Designing an antibody Fv against a high-potential iron-sulfur protein

The surface this antibody covers is made mostly of loops, with a little helix at one edge. Leucines, alanines and a proline form a nonpolar patch, bordered by glutamines, a lysine and exposed backbone. It belongs to the high-potential iron-sulfur protein of Rubrivivax gelatinosus.

The target sequence: APVDEKNPQAVALGYVSDAAKADKAKYKQFVAGSHCGNCALFQGKATDAVGGCPLFAGKQVANKGWCSAWAKKA

The starting antibody: VH: QVQLVQSGAEVKKPGASVKVSCKAFGYTFTDYFIHWVRQAPGQGLEWVGWIYPRVDKTNYAQKFQGRVTMTRDTSISTAYMELSRLRSDDTAVYYCARAPLRYQRADIWGQGTMVTVSS VL: DIQMTQSPSSVSASVGDRVTIACRASESISDRLNWYQQRPGKAPQLLIYAASNLESGVPSRFSGSGSGTDFTLTINSLQPEDFATYYCQQYLGSSFTFGGGTKLEIK

The predicted pose of the binder on its target:
Amino acid sequence: APVDEKNPQAVALGYVSDAAKADKAKYKQFVAGSHCGNCALFQGKATDAVGGCPLFAGKQVANKGWCSAWAKKA
Amino acid sequence: QVQLVQSGAEVKKPGASVKVSCKAFGYTFTDYFIHWVRQAPGQGLEWVGWIYPRVDKTNYAQKFQGRVTMTRDTSISTAYMELSRLRSDDTAVYYCARAPLRYQRADIWGQGTMVTVSS
Amino acid sequence: DIQMTQSPSSVSASVGDRVTIACRASESISDRLNWYQQRPGKAPQLLIYAASNLESGVPSRFSGSGSGTDFTLTINSLQPEDFATYYCQQYLGSSFTFGGGTKLEIK
Repeated sequence: APVDEKNPQAVALGYVSDAAKADKAKYKQFVAGSHCGNCALFQGKATDAVGGCPLFAGKQVANKGWCSAWAKKA
Repeated sequence: QVQLVQSGAEVKKPGASVKVSCKAFGYTFTDYFIHWVRQAPGQGLEWVGWIYPRVDKTNYAQKFQGRVTMTRDTSISTAYMELSRLRSDDTAVYYCARAPLRYQRADIWGQGTMVTVSS
Repeated sequence: DIQMTQSPSSVSASVGDRVTIACRASESISDRLNWYQQRPGKAPQLLIYAASNLESGVPSRFSGSGSGTDFTLTINSLQPEDFATYYCQQYLGSSFTFGGGTKLEIK
């Protein structure tokens, strides 16, 4: 099941299913080009439309999505 | 050189709280999960929960909901676990362990902190 | 919660023996299973991750296999330092669940 953007956990992390909608005023750490598909937490292939994330157990995040926990891959 | 160093043993009375610290060395603290796992004397391993220090996000085992709080101080690379309303069956060694972001394997463990709850 | 059942709960074996330890999940966890060794008085140490991958620094006599619900840890040519308790652990989703442990005793 996809992450509901209205879920309190999603709201707390600023999760959006489209990184273009990220609240850059609130999340000044936003890195241009960052999204779930290139995040170190993403559990899937970079080309998958959705994948798992340990911060949203049992749910899928959109590849194009973003949240404030985004981490660059090592 | 990568290691987790925990605070020392604690003796507590029932009803009290305990706060165990876990200081990280040799790696970027905010790049890994910290898990807490306990082991009662002669018993197996029991997961308590995790914290993701980058964003102060936590997840607790249902058994501990309402009694455990996990926090961290990123300026000193330290995670904390506080367990309240202690009972004698909370007597255990409490471990912290780090886990990589993508796969949840606990690759580095602290030395353990013995918490004894007795009247 | 996904429950993990280990068998046997204990096993006695001699140095040089081949030992297998089983772990069964209550539902499919794909390959999301780790194995840990805990020597007496010490913290656990990771041996195997993602069912079959040997952690760096772990002797090649340890191997893991399985997928889905049934997993095994195999120790070939048992050494004295392998006297320990072994735990499997699943990580489907964000939670950990450990098996009950298997105590390996040297005859």

Antibody residues are marked heavy-chain or light-chain, and numbering runs sequentially along each chain. All structures and effects here are computed, and none has been checked by experiment. Each candidate is made from the best design so far, called the parent, and compared with it.

What happens with heavy-chain V55→Y, when this CDR-H2 valine rests against target L13 and A69? The predicted effect is strongly negative, and the parent stays. No reliable binding arrangement emerges, so there are no new contacts to read. A tyrosine ring may simply be too large for the space.

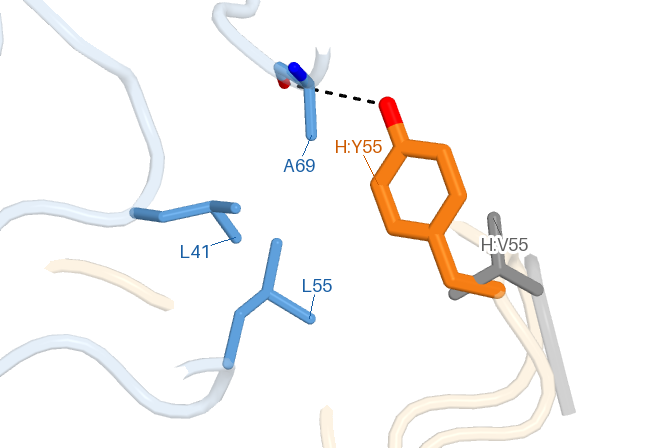
Heavy-chain V55→Y, with the old binder laid onto the new pose, shows the old side chain in gray, the new one in orange, and target L41, L55 and A69 in blue. In every panel, a dashed line is a polar contact in that particular model; some don't hold up in repeat predictions, and the text doesn't count them.

How about heavy-chain R54→M, at the neighboring arginine that lies against target A69? The prediction hardly moves, and the parent is kept. Methionine finds no lasting contact and the antibody shifts. Heavy-chain W50 reaches target P54 and heavy-chain K57 hydrogen-bonds to target Q9 and the L55 backbone, while heavy-chain V55 leaves target A69. These gains and losses may cancel.

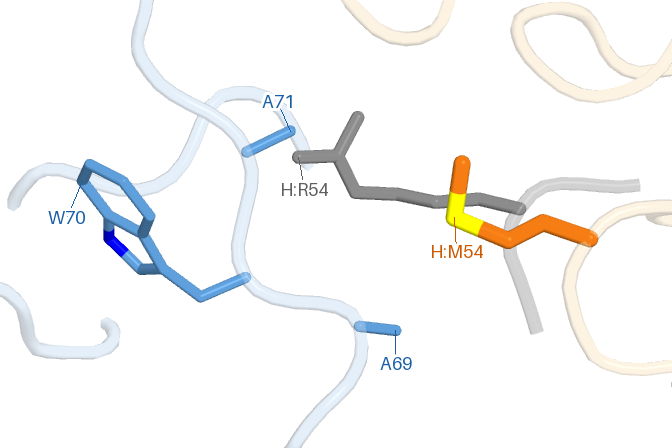
Heavy-chain R54→M is shown with target A69, W70 and A71.

What follows from pairing heavy-chain D31→K, at a CDR-H1 position with no stable contact, with heavy-chain K57→Q, at a CDR-H2 lysine touching target L55? The pair is computed to be favorable and passes into the new parent. The glutamine hydrogen-bonds to target Q9 and lies against L13, and heavy-chain R54 gains a bond to the target A69 backbone. Heavy-chain K31 remains unengaged, so the glutamine offers the more visible explanation, although the replacements are not tested separately.

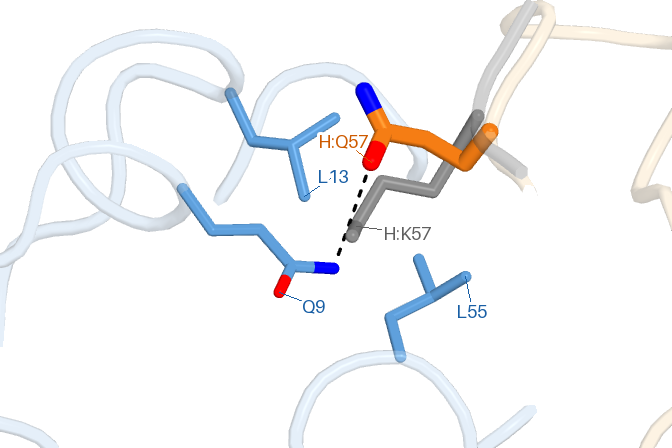
Heavy-chain K57→Q appears beside target Q9, L13 and L55.

Heavy-chain Y52 leans on target L55, and light-chain R32 grazes target Q43. What do heavy-chain Y52→I and light-chain R32→H do together? This candidate is computed to be highly unfavorable and is dropped. The antibody cannot be placed with confidence. Trading a flat ring for a branched side chain may disturb CDR-H2, but either replacement could be responsible.

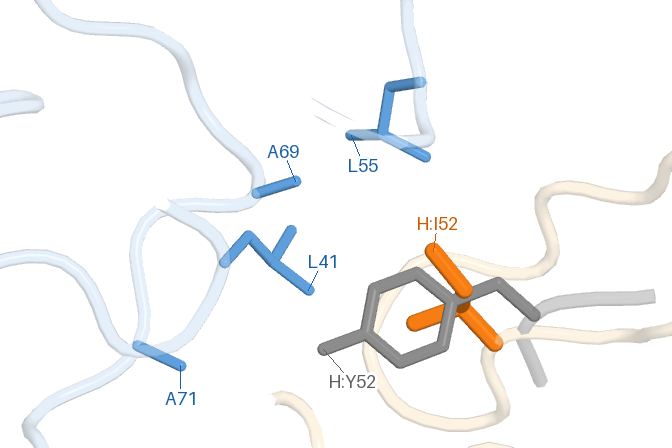
Heavy-chain Y52→I is drawn with target L41, L55, A69 and A71.

What does heavy-chain Q57→F do, given that the glutamine bonds to target Q9 and touches L13? Its predicted effect is positive, and this candidate becomes the parent. The ring lies across target Q9, L13 and L55, suggesting that nonpolar contact can make up for the lost hydrogen bond. Elsewhere, heavy-chain R102 gains a bond to the target F42 backbone, and heavy-chain V55 loses touch with target L13.

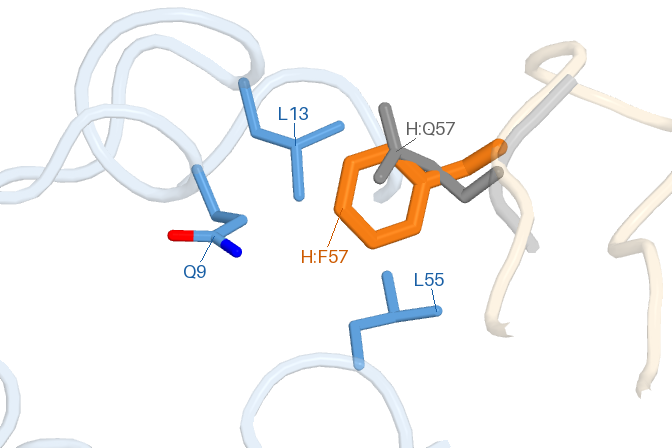
Heavy-chain Q57→F is shown among target Q9, L13 and L55.

In CDR-H3, heavy-chain R102 hydrogen-bonds to the backbone of target F42 and G44, and through its own backbone to Q43, but it sits near the similarly charged target K73. Light-chain F96 has no persistent contact. How do heavy-chain R102→E and light-chain F96→L fare? The computed effect is about neutral, so neither is kept. Glutamate settles against target A40 and K73, while the leucine stays unengaged. Relief of charge repulsion may be offset by the lost bonds, and by heavy-chain F33 and Y52 both leaving target L55.

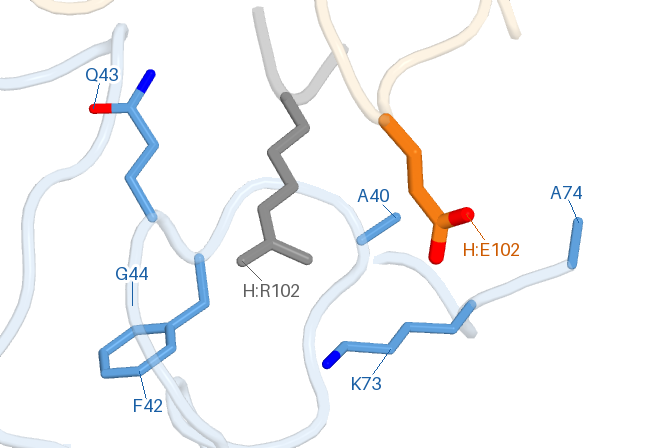
Heavy-chain R102→E appears with target A40, F42, Q43, G44 and K73.

And if heavy-chain R102→E, removing that same arginine, comes with heavy-chain F57→Q, removing the ring from target Q9, L13 and L55? The predicted effect is positive, and both replacements enter the parent. Glutamine restores the bond to target Q9 while touching both leucines, and glutamate again meets target A40 and K73. Heavy-chain W50 gains contact with target P54, and heavy-chain R54 bonds to the target S68 backbone.

This candidate differs from the earlier glutamine-bearing parent only by heavy-chain E102, so the glutamate earns credit in that setting. A negative charge plausibly suits target K73, though the benefit seems to depend on the other residues present.

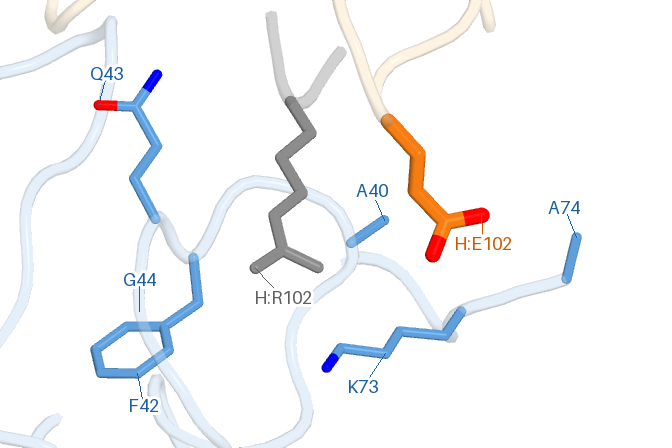
Heavy-chain R102→E is drawn near target A40, Q43, K73 and A74.

Heavy-chain R54 now bonds to the backbone of target S68, A69 and W70, and the backbone of light-chain G93, in CDR-L3, bonds to target Q43. What comes of heavy-chain R54→G with light-chain G93→M? The result is computed to be very unfavorable, and the parent stands. All those bonds disappear, as does one from light-chain S94 to the target A57 backbone, while methionine touches target G58. Losing the bonds probably matters, but blame cannot be divided, especially as the arginine was replaceable before it formed them.

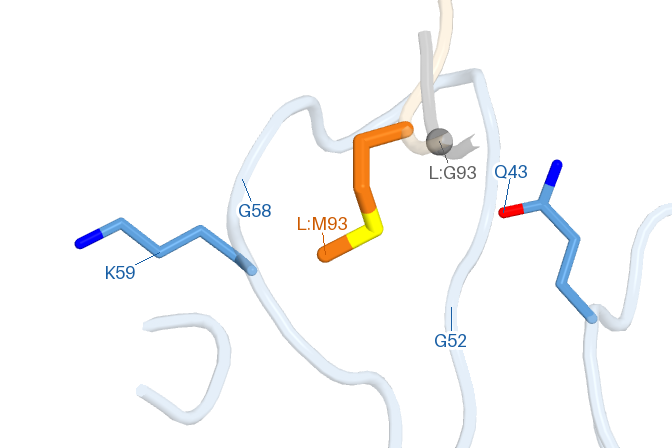
Light-chain G93→M is shown with target Q43, G52, G58 and K59.

What about heavy-chain P100→D, at a CDR-H3 proline with no regular target contact? The replacement is computed to be favorable and is carried forward. Aspartate makes no stable contact either, so the contacts do not explain the gain. Altered loop flexibility or charge is only a possibility.

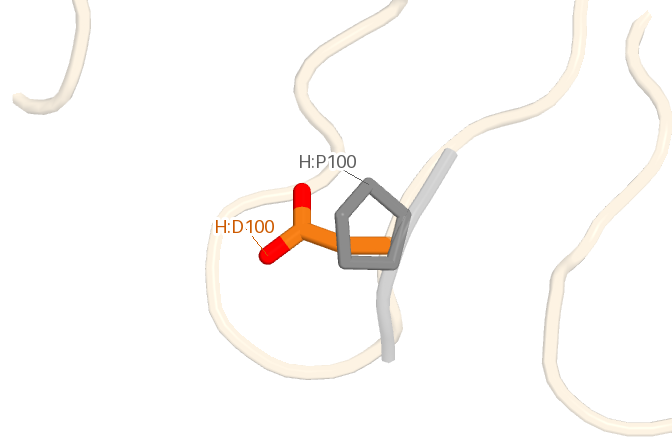
Heavy-chain P100→D is shown with no target residue near enough to draw.

How does heavy-chain Q57→S compare, shortening a side chain that bonds to target Q9 and touches L13 and L55? Essentially no change is predicted, and the parent keeps its glutamine. Serine only brushes target Q9 and L55, which suggests that the rest of this interface can now manage without the glutamine's contacts.

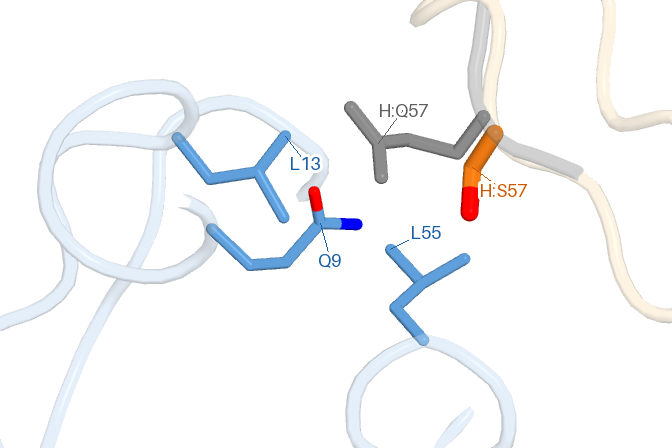
Heavy-chain Q57→S appears with target Q9, L13 and L55.

Light-chain L92 skims target Q43, to which the backbone of light-chain G93 is bonded. What is the effect of light-chain L92→D and G93→H? The candidate is computed to be roughly level with the parent and is not adopted. Aspartate remains marginal, while histidine keeps the backbone bond and adds contact with target G52. That bond needs no particular side chain, which may explain the tolerance, although it was lost in the candidate carrying methionine here.

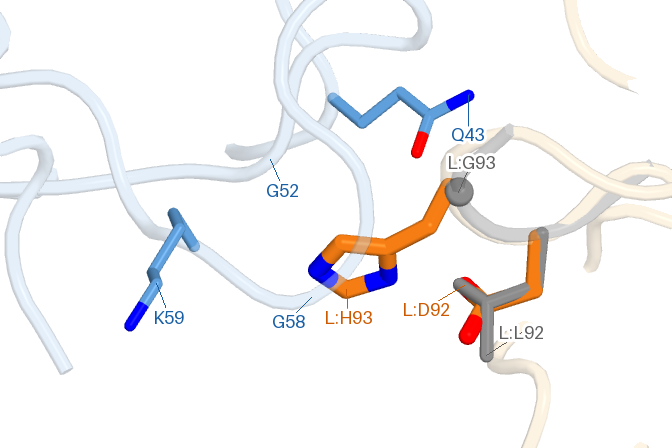
Light-chain G93→H and L92→D are drawn with target Q43, G52, G58 and K59.

Heavy-chain F33 covers target L41 and P54, and heavy-chain W50 covers target P54 and L55. Where do heavy-chain F33→W and W50→N lead? The predicted effect is sharply negative, leaving the parent in place. No dependable complex is modelled. Enlarging one ring while exchanging the other for a small polar group probably spoils the fit around the target proline, though their separate effects are unknown.

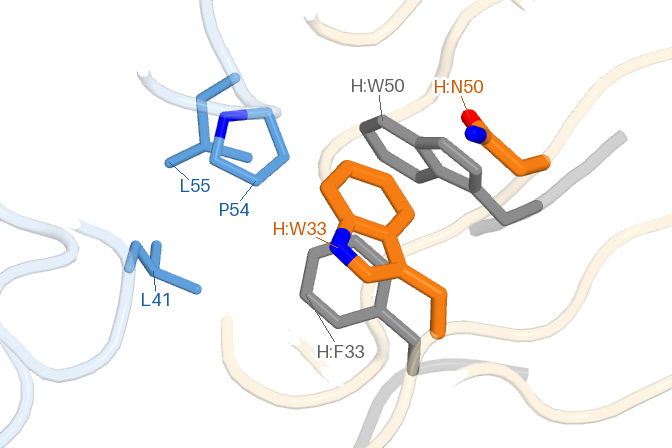
Heavy-chain F33→W and W50→N are shown beside target L41, P54 and L55.

What if heavy-chain W50→V, at that tryptophan over target P54 and L55, accompanies heavy-chain Q57→R, at the glutamine meeting target Q9, L13 and L55? This pair is computed to be unfavorable and is set aside. Arginine touches the same residues and bonds to the backbone of target Q9 and L55, but valine makes no lasting contact. The missing ring is a likely cause, although a cost from the arginine cannot be excluded.

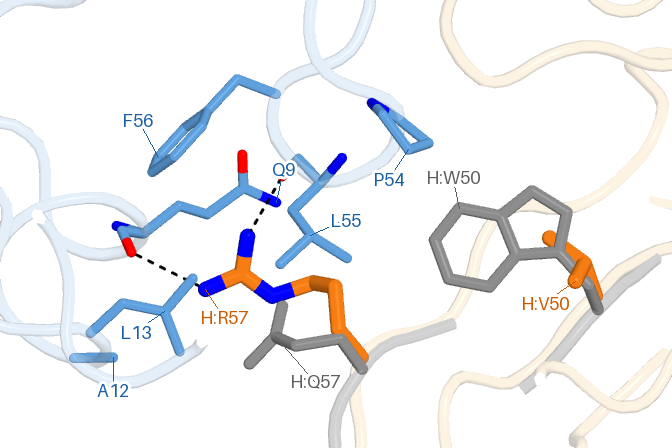
Heavy-chain Q57→R and W50→V appear with target Q9, L13, P54 and L55.

Heavy-chain V55 sits against target L13 and A69, and heavy-chain L101 against target A40 and L41. How do heavy-chain V55→F and L101→S turn out? A large negative effect is predicted, and the parent is retained. The antibody's placement becomes uncertain. Crowding by the ring would agree with the tyrosine result, but serine also gives up the leucine's nonpolar surface.

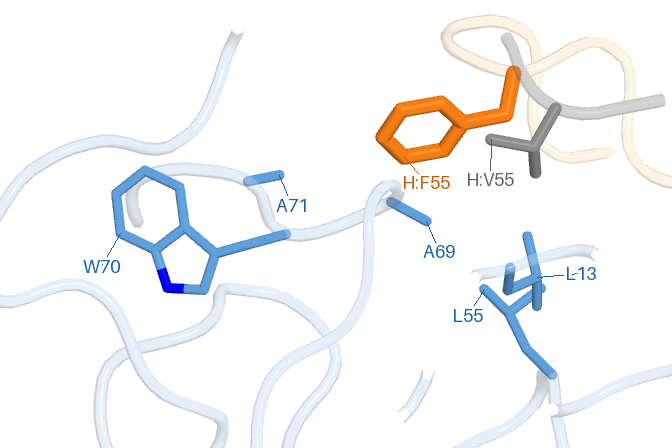
Heavy-chain V55→F is drawn with target L13, L55, A69, W70 and A71.

The best design overall carries heavy-chain D31→K, K57→Q, P100→D and R102→E, with the light chain unchanged. It is computed to be far more favorable than the start, and its interface is predicted with confidence.

Its sequence: VH: QVQLVQSGAEVKKPGASVKVSCKAFGYTFTKYFIHWVRQAPGQGLEWVGWIYPRVDQTNYAQKFQGRVTMTRDTSISTAYMELSRLRSDDTAVYYCARADLEYQRADIWGQGTMVTVSS VL: DIQMTQSPSSVSASVGDRVTIACRASESISDRLNWYQQRPGKAPQLLIYAASNLESGVPSRFSGSGSGTDFTLTINSLQPEDFATYYCQQYLGSSFTFGGGTKLEIK

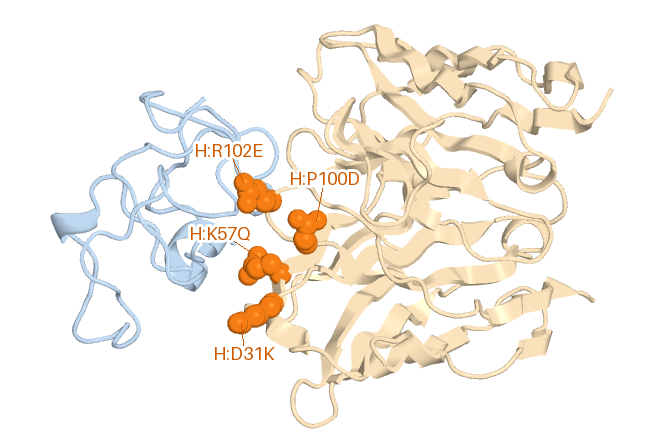
The whole final complex shows the target in pale blue and the antibody in pale orange, with side chains that differ from the start as orange spheres.

Against this target, the predictions favor a closely fitted nonpolar center: aromatic heavy-chain F33 and W50 around target L41, P54 and L55, heavy-chain L101 on target A40 and L41, and compact heavy-chain V55 against target L13 and A69. Around it they favor polar partners, with heavy-chain R54 bonding to the target backbone from S68 to W70 and the light-chain G93 backbone bonding to target Q43. Light-chain R32 adds contact with target Q43, and light-chain S94 with target P54 and A57.

They also favor acidic residues in CDR-H3: heavy-chain E102 beside target K73, at least alongside heavy-chain Q57, and heavy-chain D100 for reasons the contacts leave open. Heavy-chain position 57 is adaptable, accepting glutamine, phenylalanine or serine depending on the background. The clearest thing to avoid is a bulky ring at heavy-chain position 55. Paired replacements also argue, less directly, against disturbing heavy-chain F33, W50, Y52 or L101, or removing heavy-chain R54 once its backbone bonds have formed.